Mutating a nanobody against a bacterial DUF4019 domain-containing protein

The target was a bacterial DUF4019 domain-containing protein: MLIAGMFVLAGCSAGKDLPLAEQGVTDFHKKLDAGQFDALYAAAGDDLKRSATAATWDQLLAAVHRKLGAFKSGSSAGWNDNFTPSGHFLYLNYASDYERGKAQENFAFRITGGKALLVGYHVNSDALILN

The starting nanobody, numbered sequentially like the target, was: QVQLQESGGGLVQPGGSLRLSCAASGLTSSIQVYGWFRQAPGKEREFVAMIYLLIDSTDYADSVKGRFTISRDNGKNTVYLQMDSLKPEDTAVYYCAASKEVIAAPRVPGNYDSWGQGTQVTVSS

Predicted complex (target, then binder):
């Protein structure tokens, strides 16, 4: 197995980026369950902080947590790696099971300096409407 | 599919007021968020205001905060933008947008999946 430490010859940045983003999703679900919405916001990329206030973020995630209940499991339903003039973004789609229903979750990460910073989150679930 | 139709635009003098309406039709029970955006000639479409239906929470661009108010009817099918103390800088085409998803970054136009045709607001001395 060639590790990214051989950057001159065989390094693969895409191989590192996806695991970083997937760990970001795992961290998101842990903090969502723990009610640590402020910690998610604080660690988020500037793109998110410019696009949402801390107060509305906190209120929104609190409502999502209340209506969906605890996170149970999730599986990647796909990803898209996108290089643009404004930056490098990795989008992950999840099919997730929560205590009170299934959800489709979409995460956007800015990939920079060996980090995956959360910059977008979308969720769709019948449980958000019905509960 | 959701369809959006704006109305209420027009010509107004500085310091005046207008109320824009956005009538939604189609699968409106699925809407989670509405946004108002605007685009002046030669500029990018910019965020004005939004409302999350899930929590009835609002946000505003700094340039309109305190002057504009977003609201909705009890039926969730019509969203309003009350625009007070209008300035020439507010001249633009105003667009209503909606999404079926809960959007955590609601100031980004690309996060909305439905758009109206726009209504012109002109503020002239």
């Amino acid at each position: 197995m060639l590790i990214a430490g051989m950057f001159v010859l065989a390094g693969c940045s895409a191989g590192k980026d996806l695991p970083l983003a997937e760990q970001g999703v795992t961290d998101f679900h842990k903090k969502l369950d723990a009610g640590q919405f402020d910690a998610l916001y604080a660690a988020a990329g500037d793109d998110l902080k410019r696009s949402a206030t801390a107060a509305t973020w906190d209120q929104l995630l609190a409502a999502v947590h209340r209506k969906l209940g605890a996170f149970k499991s999730g599986s990647s339903a796909g990803w898209n790696d996108n290089f643009t003039p404004s930056g490098h973004f990795l989008y992950l789609n999840y099919a997730s099971d929560y205590e009170r229903g299934k959800a489709q979750e979409n995460f956007a990460f800015r990939i920079t300096g060996g980090k995956a910073l959360l910059v977008g989150y979308h969720v769709n679930s019948d449980a958000l409407i019905l509960n | 599919q959701v369809q959006l139709q704006e109305s209420g635009g027009g010509l107004v003098q500085p310091g005046g007021s207008l109320r824009l309406s956005c009538a939604a039709s189609g699968l409106t029970s699925s809407i989670q968020v509405y946004g108002w955006f605007r685009q002046a000639p030669g500029k990018e479409r910019e965020f004005v205001a939004m409302i999350y239906l899930l929590i009835d929470s609002t946000d505003y661009a700094d340039s309109v905060k305190g002057r504009f108010t977003i609201s909705r009817d009890n039926g969730k099918n019509t969203v309003y933008l009350q625009m007070d103390s209008l300035k020439p800088e507010d001249t633009a085409v105003y667009y209503c947008a909606a999404s079926k998803e809960v959007i955590a970054a609601p100031r980004v136009p690309g996060n909305y999946d439905s758009w109206g045709q726009g209504t012109q607001v002109t503020v002239s001395s």

Every structure and outcome here was predicted by computer, and none was confirmed by experiment.

The first nanobody mutant combined p.Tyr52Arg in CDR2 with p.Ile103Gly in CDR3. Tyr52 had rested on target Leu60, in a helix, and Ile103 on target His122, in a strand. The mutant was predicted to bind more tightly and became the best design so far. Arg52 only grazed target Thr56, and Gly103 brushed target Leu60, Tyr121 and His122. The backbone of binder Ala105 gained a hydrogen bond to target His122. Meanwhile, binder Ser57 and Glu101 lost hydrogen bonds to target Gln59 and His122, respectively, and binder Val102 stopped packing against target Val123. Glycine may have let CDR3 settle along the strand, though neither mutation was tested alone.

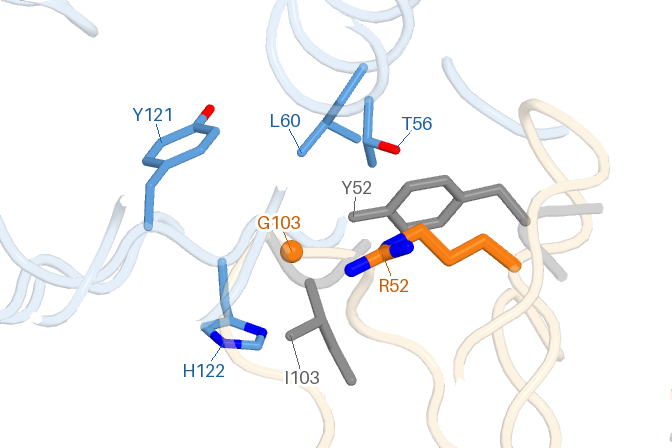
Mutations p.Tyr52Arg and p.Ile103Gly, old side chains gray and new ones orange, with target Thr56, Leu60, Tyr121 and His122 in blue. These views use one predicted model apiece and draw its polar contacts as dashes; the description keeps to bonds found in a majority of the models.

Next, p.Ile55Lys changed a CDR2 residue that lay against the target's helical Gln59 and Leu60. Predicted affinity was far lower, and the nanobody could not be placed reliably. A charged lysine was probably a poor substitute for a branched hydrocarbon beside the target's leucine.

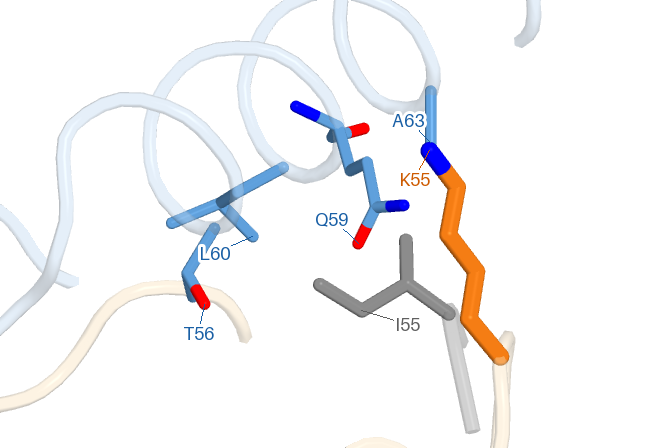
Mutation p.Ile55Lys, overlaid on the earlier design's pose, with target Thr56, Gln59, Leu60 and Ala63.

Another mutant paired p.Ser29Thr in CDR1 with p.Val102Ser in CDR3. Ser29 had grazed target Ile129, while Val102 had pressed against target Leu60 and shared a backbone hydrogen bond with target Val123. The pair was predicted to weaken binding greatly. Thr29 kept the faint contact and Ser102 kept the backbone bond, but the packing on Leu60 disappeared. Losing that hydrophobic contact was the likelier cause, although the mutations were not separated.

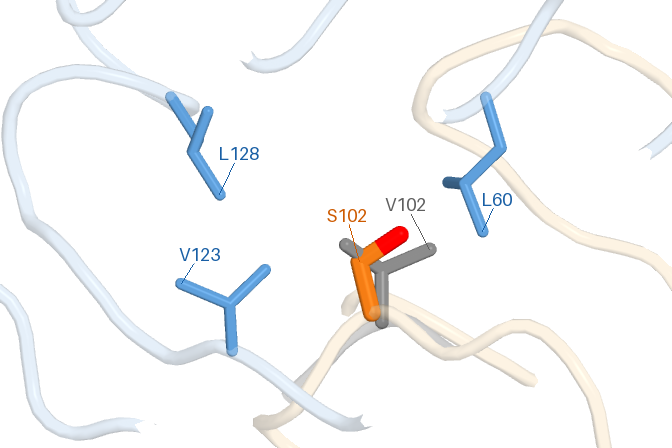
Mutation p.Val102Ser with target Leu60, Val123 and Leu128.

In CDR2, p.Leu54Trp replaced a leucine nestled against the target's helical Ala63 and Lys67. This mutant was predicted to bind much more weakly, and no trustworthy arrangement of the complex emerged. Tryptophan is also hydrophobic, so its bulky, rigid rings were the probable difficulty.

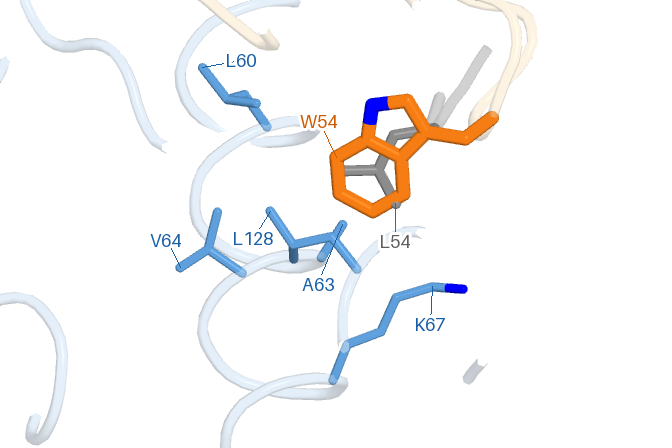
Mutation p.Leu54Trp among target Leu60, Ala63, Val64, Lys67 and Leu128.

The CDR1 mutations p.Ser30Phe and p.Gln32Glu came together. Ser30 had lightly touched target Ile129, and Gln32 had skimmed target Ser125, Leu128 and Ile129. The combination was predicted to be very harmful, and the binding geometry was uncertain. Phenylalanine might have crowded the site, or glutamate might have been repelled by target Asp126, but there were no dependable contacts to check.

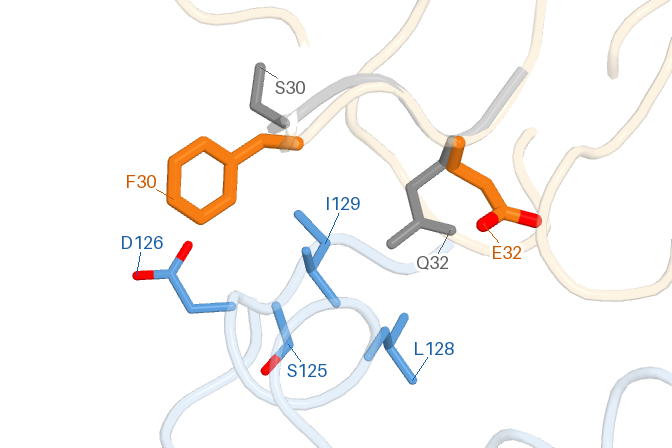
Mutations p.Ser30Phe and p.Gln32Glu, overlaid on the earlier design's pose, with target Ser125, Asp126, Leu128 and Ile129.

The next mutant joined p.Gln32Tyr to p.Lys100Pro in CDR3. Gln32 had the same light contacts, and Lys100 had just reached target Val123 and Asn124. Predicted affinity was much lower, with no reliable placement. Proline restricts the backbone and could have distorted CDR3, though the larger tyrosine could also have been responsible.

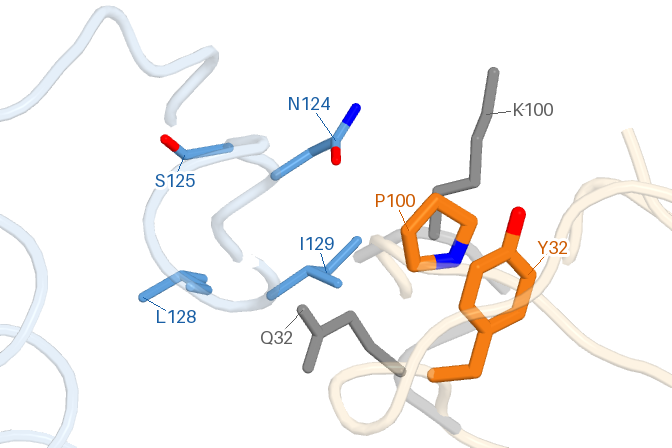
Mutations p.Gln32Tyr and p.Lys100Pro, overlaid on the earlier design's pose, with target Asn124, Ser125, Leu128 and Ile129.

Then came p.Ser30Gly with p.Gly103Asp. Ser30 had grazed target Ile129, and Gly103 had brushed target Leu60, Tyr121 and His122. The mutant was predicted to bind far more weakly, and its position on the target was unresolved. Aspartate may have forced a charge into a snug, partly hydrophobic spot, while glycine may have loosened CDR1.

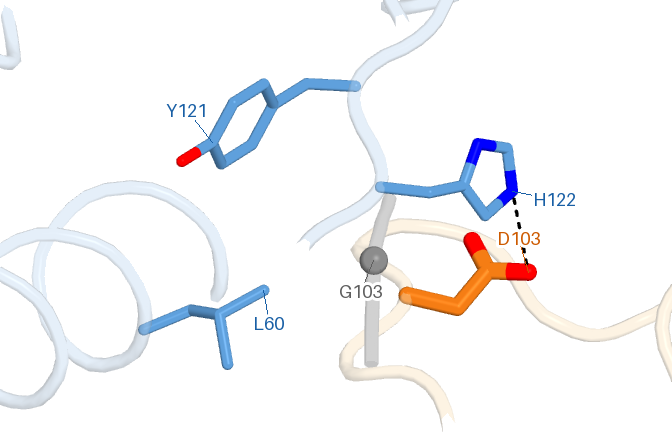
Mutation p.Gly103Asp beside target Leu60, Tyr121 and His122.

Mutations p.Leu54Gly and p.Ala104Pro altered CDR2 and CDR3 at once. Leu54 had leaned on target Ala63 and Lys67, while Ala104 had sat against target Trp57 and made a backbone hydrogen bond with target Tyr121. Together they were predicted to weaken binding severely. No credible complex emerged, but either mutation could have done harm: glycine removes the packing side chain, and proline lacks the amide hydrogen used in pairing with a strand.

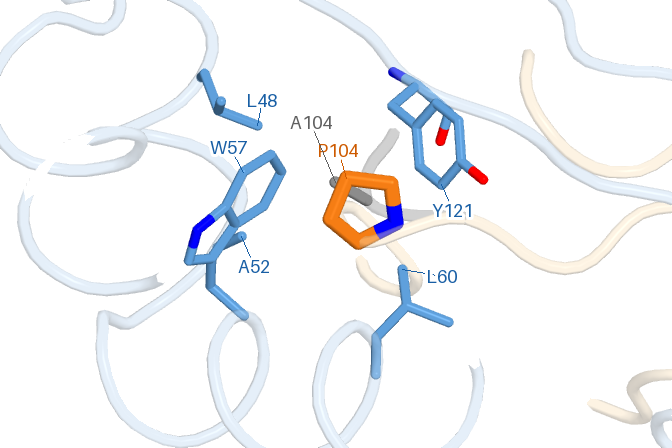
Mutation p.Ala104Pro with target Leu48, Ala52, Trp57, Leu60 and Tyr121.

Further along CDR3, p.Pro106Ile and p.Asn111Asp changed residues in faint contact with target Ser51 and His122, respectively. Predicted affinity was far lower. Ile106 now lay against target His122, and Asp111 had no consistent partner. These contacts did not explain so large an effect, though the proline or asparagine may have helped hold the loop's shape.

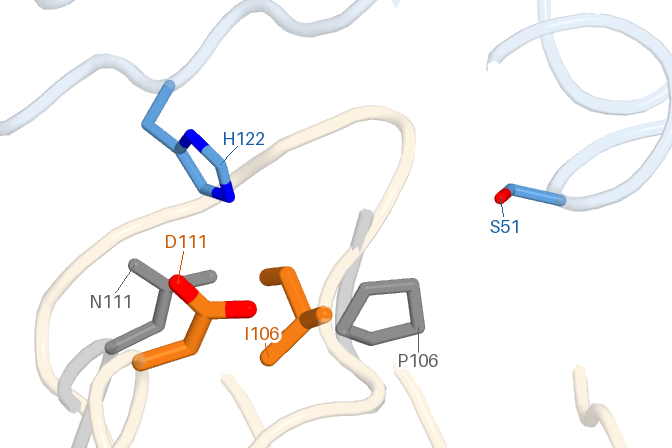
Mutations p.Pro106Ile and p.Asn111Asp with target Ser51 and His122.

The single mutation p.Leu54Met revisited the leucine resting on target Ala63 and Lys67. It was predicted to be harmful, though less so than tryptophan. Methionine kept both contacts and also reached target Leu128. Touching more residues need not mean fitting better, and compact leucine probably suited this surface more than a longer, flexible chain did.

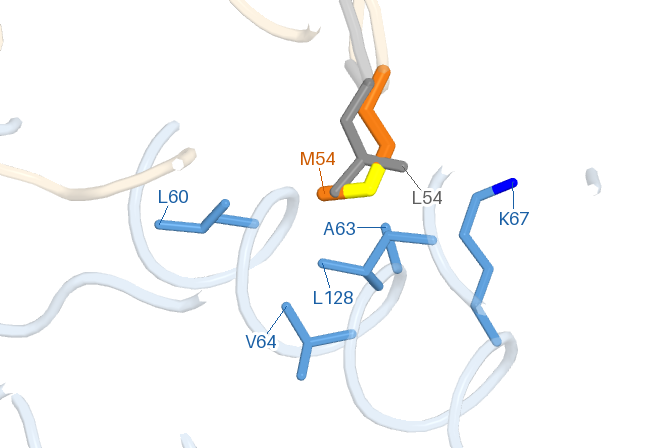
Mutation p.Leu54Met among target Leu60, Ala63, Val64, Lys67 and Leu128.

In CDR3, p.Glu101Arg reversed the charge of a residue that had hydrogen-bonded to target Asn106 and lain against target His122, both in strands. Predicted affinity was higher, and Arg101 joined Arg52 and Gly103 in the best design so far. Arginine kept the bond to Asn106 and shifted its packing to target Val123. No salt bridge appeared, so the benefit may have come from a long side chain that could pack while its tip formed a hydrogen bond.

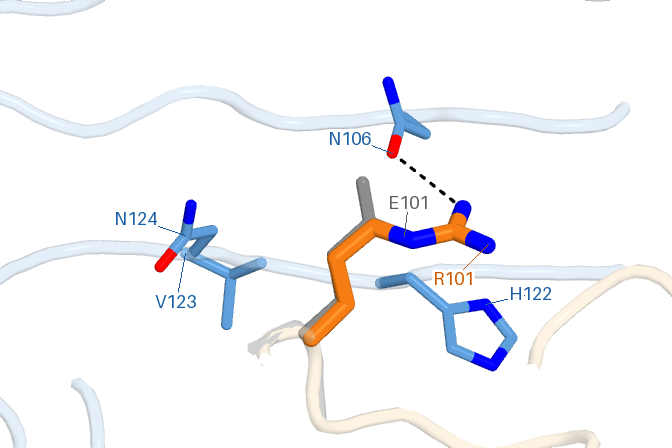
Mutation p.Glu101Arg with target Asn106, His122, Val123 and Asn124.

On that background, p.Val33Asn in CDR1 accompanied p.Ala105Val in CDR3. Val33 had made no lasting target contact, and Ala105 had only skimmed target Ser51 and His122. The mutant was predicted to bind much more weakly. Yet Val105 packed against both of those residues, and binder Val102 gained packing on target Val123 and Leu128. The contacts did not account for the outcome. Perhaps polar asparagine disturbed the nanobody's own support for its loops.

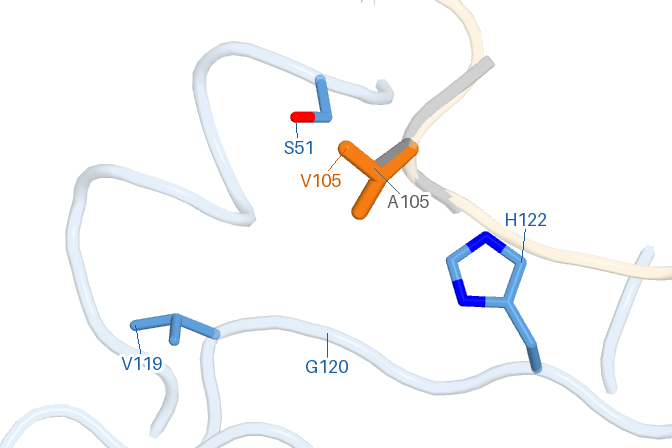
Mutation p.Ala105Val with target Ser51, Val119, Gly120 and His122.

Another pair was p.Gln32Arg and p.Leu54Asp. Gln32 had brushed target Ser125, Leu128 and Ile129, and Leu54 had rested on target Ala63 and Lys67. The pair was predicted to be very harmful, leaving no dependable picture of the complex. Although aspartate might seem a natural partner for Lys67, leucine had probably been using that lysine's hydrocarbon stem. Arg32 may also have contributed.

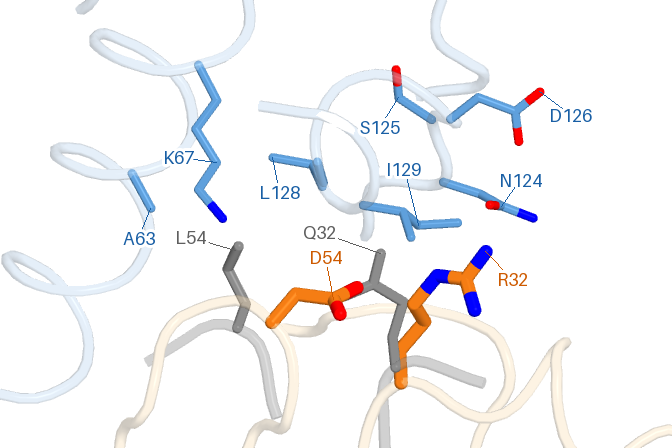
Mutations p.Gln32Arg and p.Leu54Asp with target residues including Ala63, Lys67, Ser125, Leu128 and Ile129.

With p.Leu54Ile and p.Ala104Gly, the residues replaced were again the leucine on target Ala63 and Lys67 and the alanine that met target Trp57 and bonded to the backbone of target Tyr121. Predicted affinity was far lower, and the nanobody's placement was uncertain. Isoleucine branches closer to the backbone and may have fitted poorly, while glycine removed the methyl group beside Trp57 and may have slackened the loop. Their shares could not be distinguished.

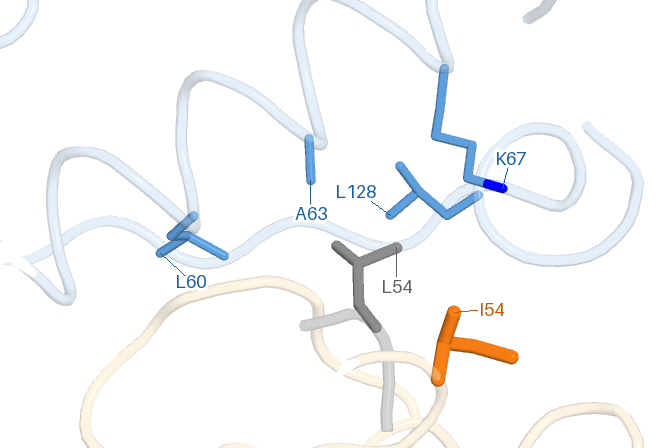
Mutation p.Leu54Ile, overlaid on the earlier design's pose, with target Leu60, Ala63, Lys67 and Leu128.

The next mutant combined p.Ser30Arg with p.Ala105Val. Ser30 had grazed target Ile129, and Ala105 had lightly touched target Ser51 and His122. The pair was predicted to strengthen binding, and both mutations were kept. Arg30 formed a salt bridge with target Asp126 and lay against Ile129. Val105 packed against Ser51 and hydrogen-bonded through its backbone to His122, while binder Lys100 lost packing on target Asn124. The salt bridge plausibly helped, though neither mutation was isolated. Valine's presence here also suggested that p.Val33Asn had caused the earlier setback.

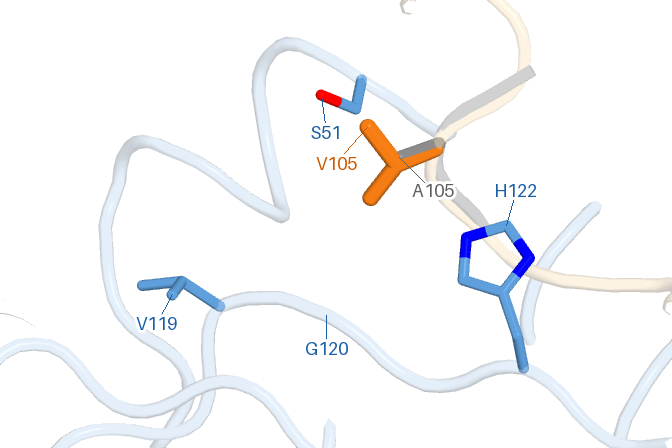
Mutation p.Ala105Val beside target Ser51, Val119, Gly120 and His122.

The best design overall carried p.Ser30Arg, p.Tyr52Arg, p.Glu101Arg, p.Ile103Gly and p.Ala105Val. Its interface was modelled with confidence, and it was predicted to bind far more tightly than the starting nanobody.

Its sequence was: QVQLQESGGGLVQPGGSLRLSCAASGLTSRIQVYGWFRQAPGKEREFVAMIRLLIDSTDYADSVKGRFTISRDNGKNTVYLQMDSLKPEDTAVYYCAASKRVGAVPRVPGNYDSWGQGTQVTVSS

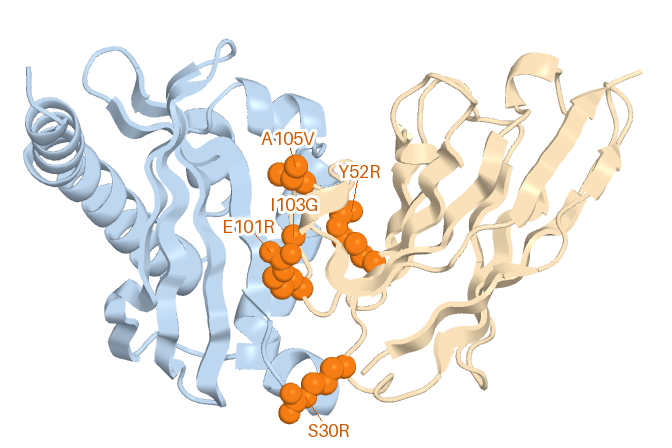
The whole final complex, with the target pale blue, the nanobody pale orange and side chains that differ from the start as orange spheres.

The predictions favored a binder whose CDR3 ran along the target strand from Tyr121 to Val123, held by backbone hydrogen bonds from binder positions 102 to 105. Modest, nonpolar residues suited that stretch: Val102 on target Leu60, glycine at 103, Ala104 on target Trp57 and Val105 on target Ser51. In CDR2, they favored branched hydrophobic side chains, with Leu54 on target Ala63, Lys67 and Leu128, and Ile55 on target Gln59 and Leu60. Arginine suited binder position 101, reaching target Asn106 and Val123, and apparently position 30, beside target Asp126 and Ile129.

The clearest things to avoid, because single mutations lowered predicted affinity, were tryptophan or methionine at binder position 54 and lysine at 55. Paired mutations argued less directly against polar residues at binder positions 33, 102 and 103, proline at 100 or 104, glycine at 104, and replacing Gln32, Pro106 or Asn111. Overall, the predictions favored preserving the backbone pairing and the close hydrophobic fit, and added contacts alone were no guarantee of higher predicted affinity.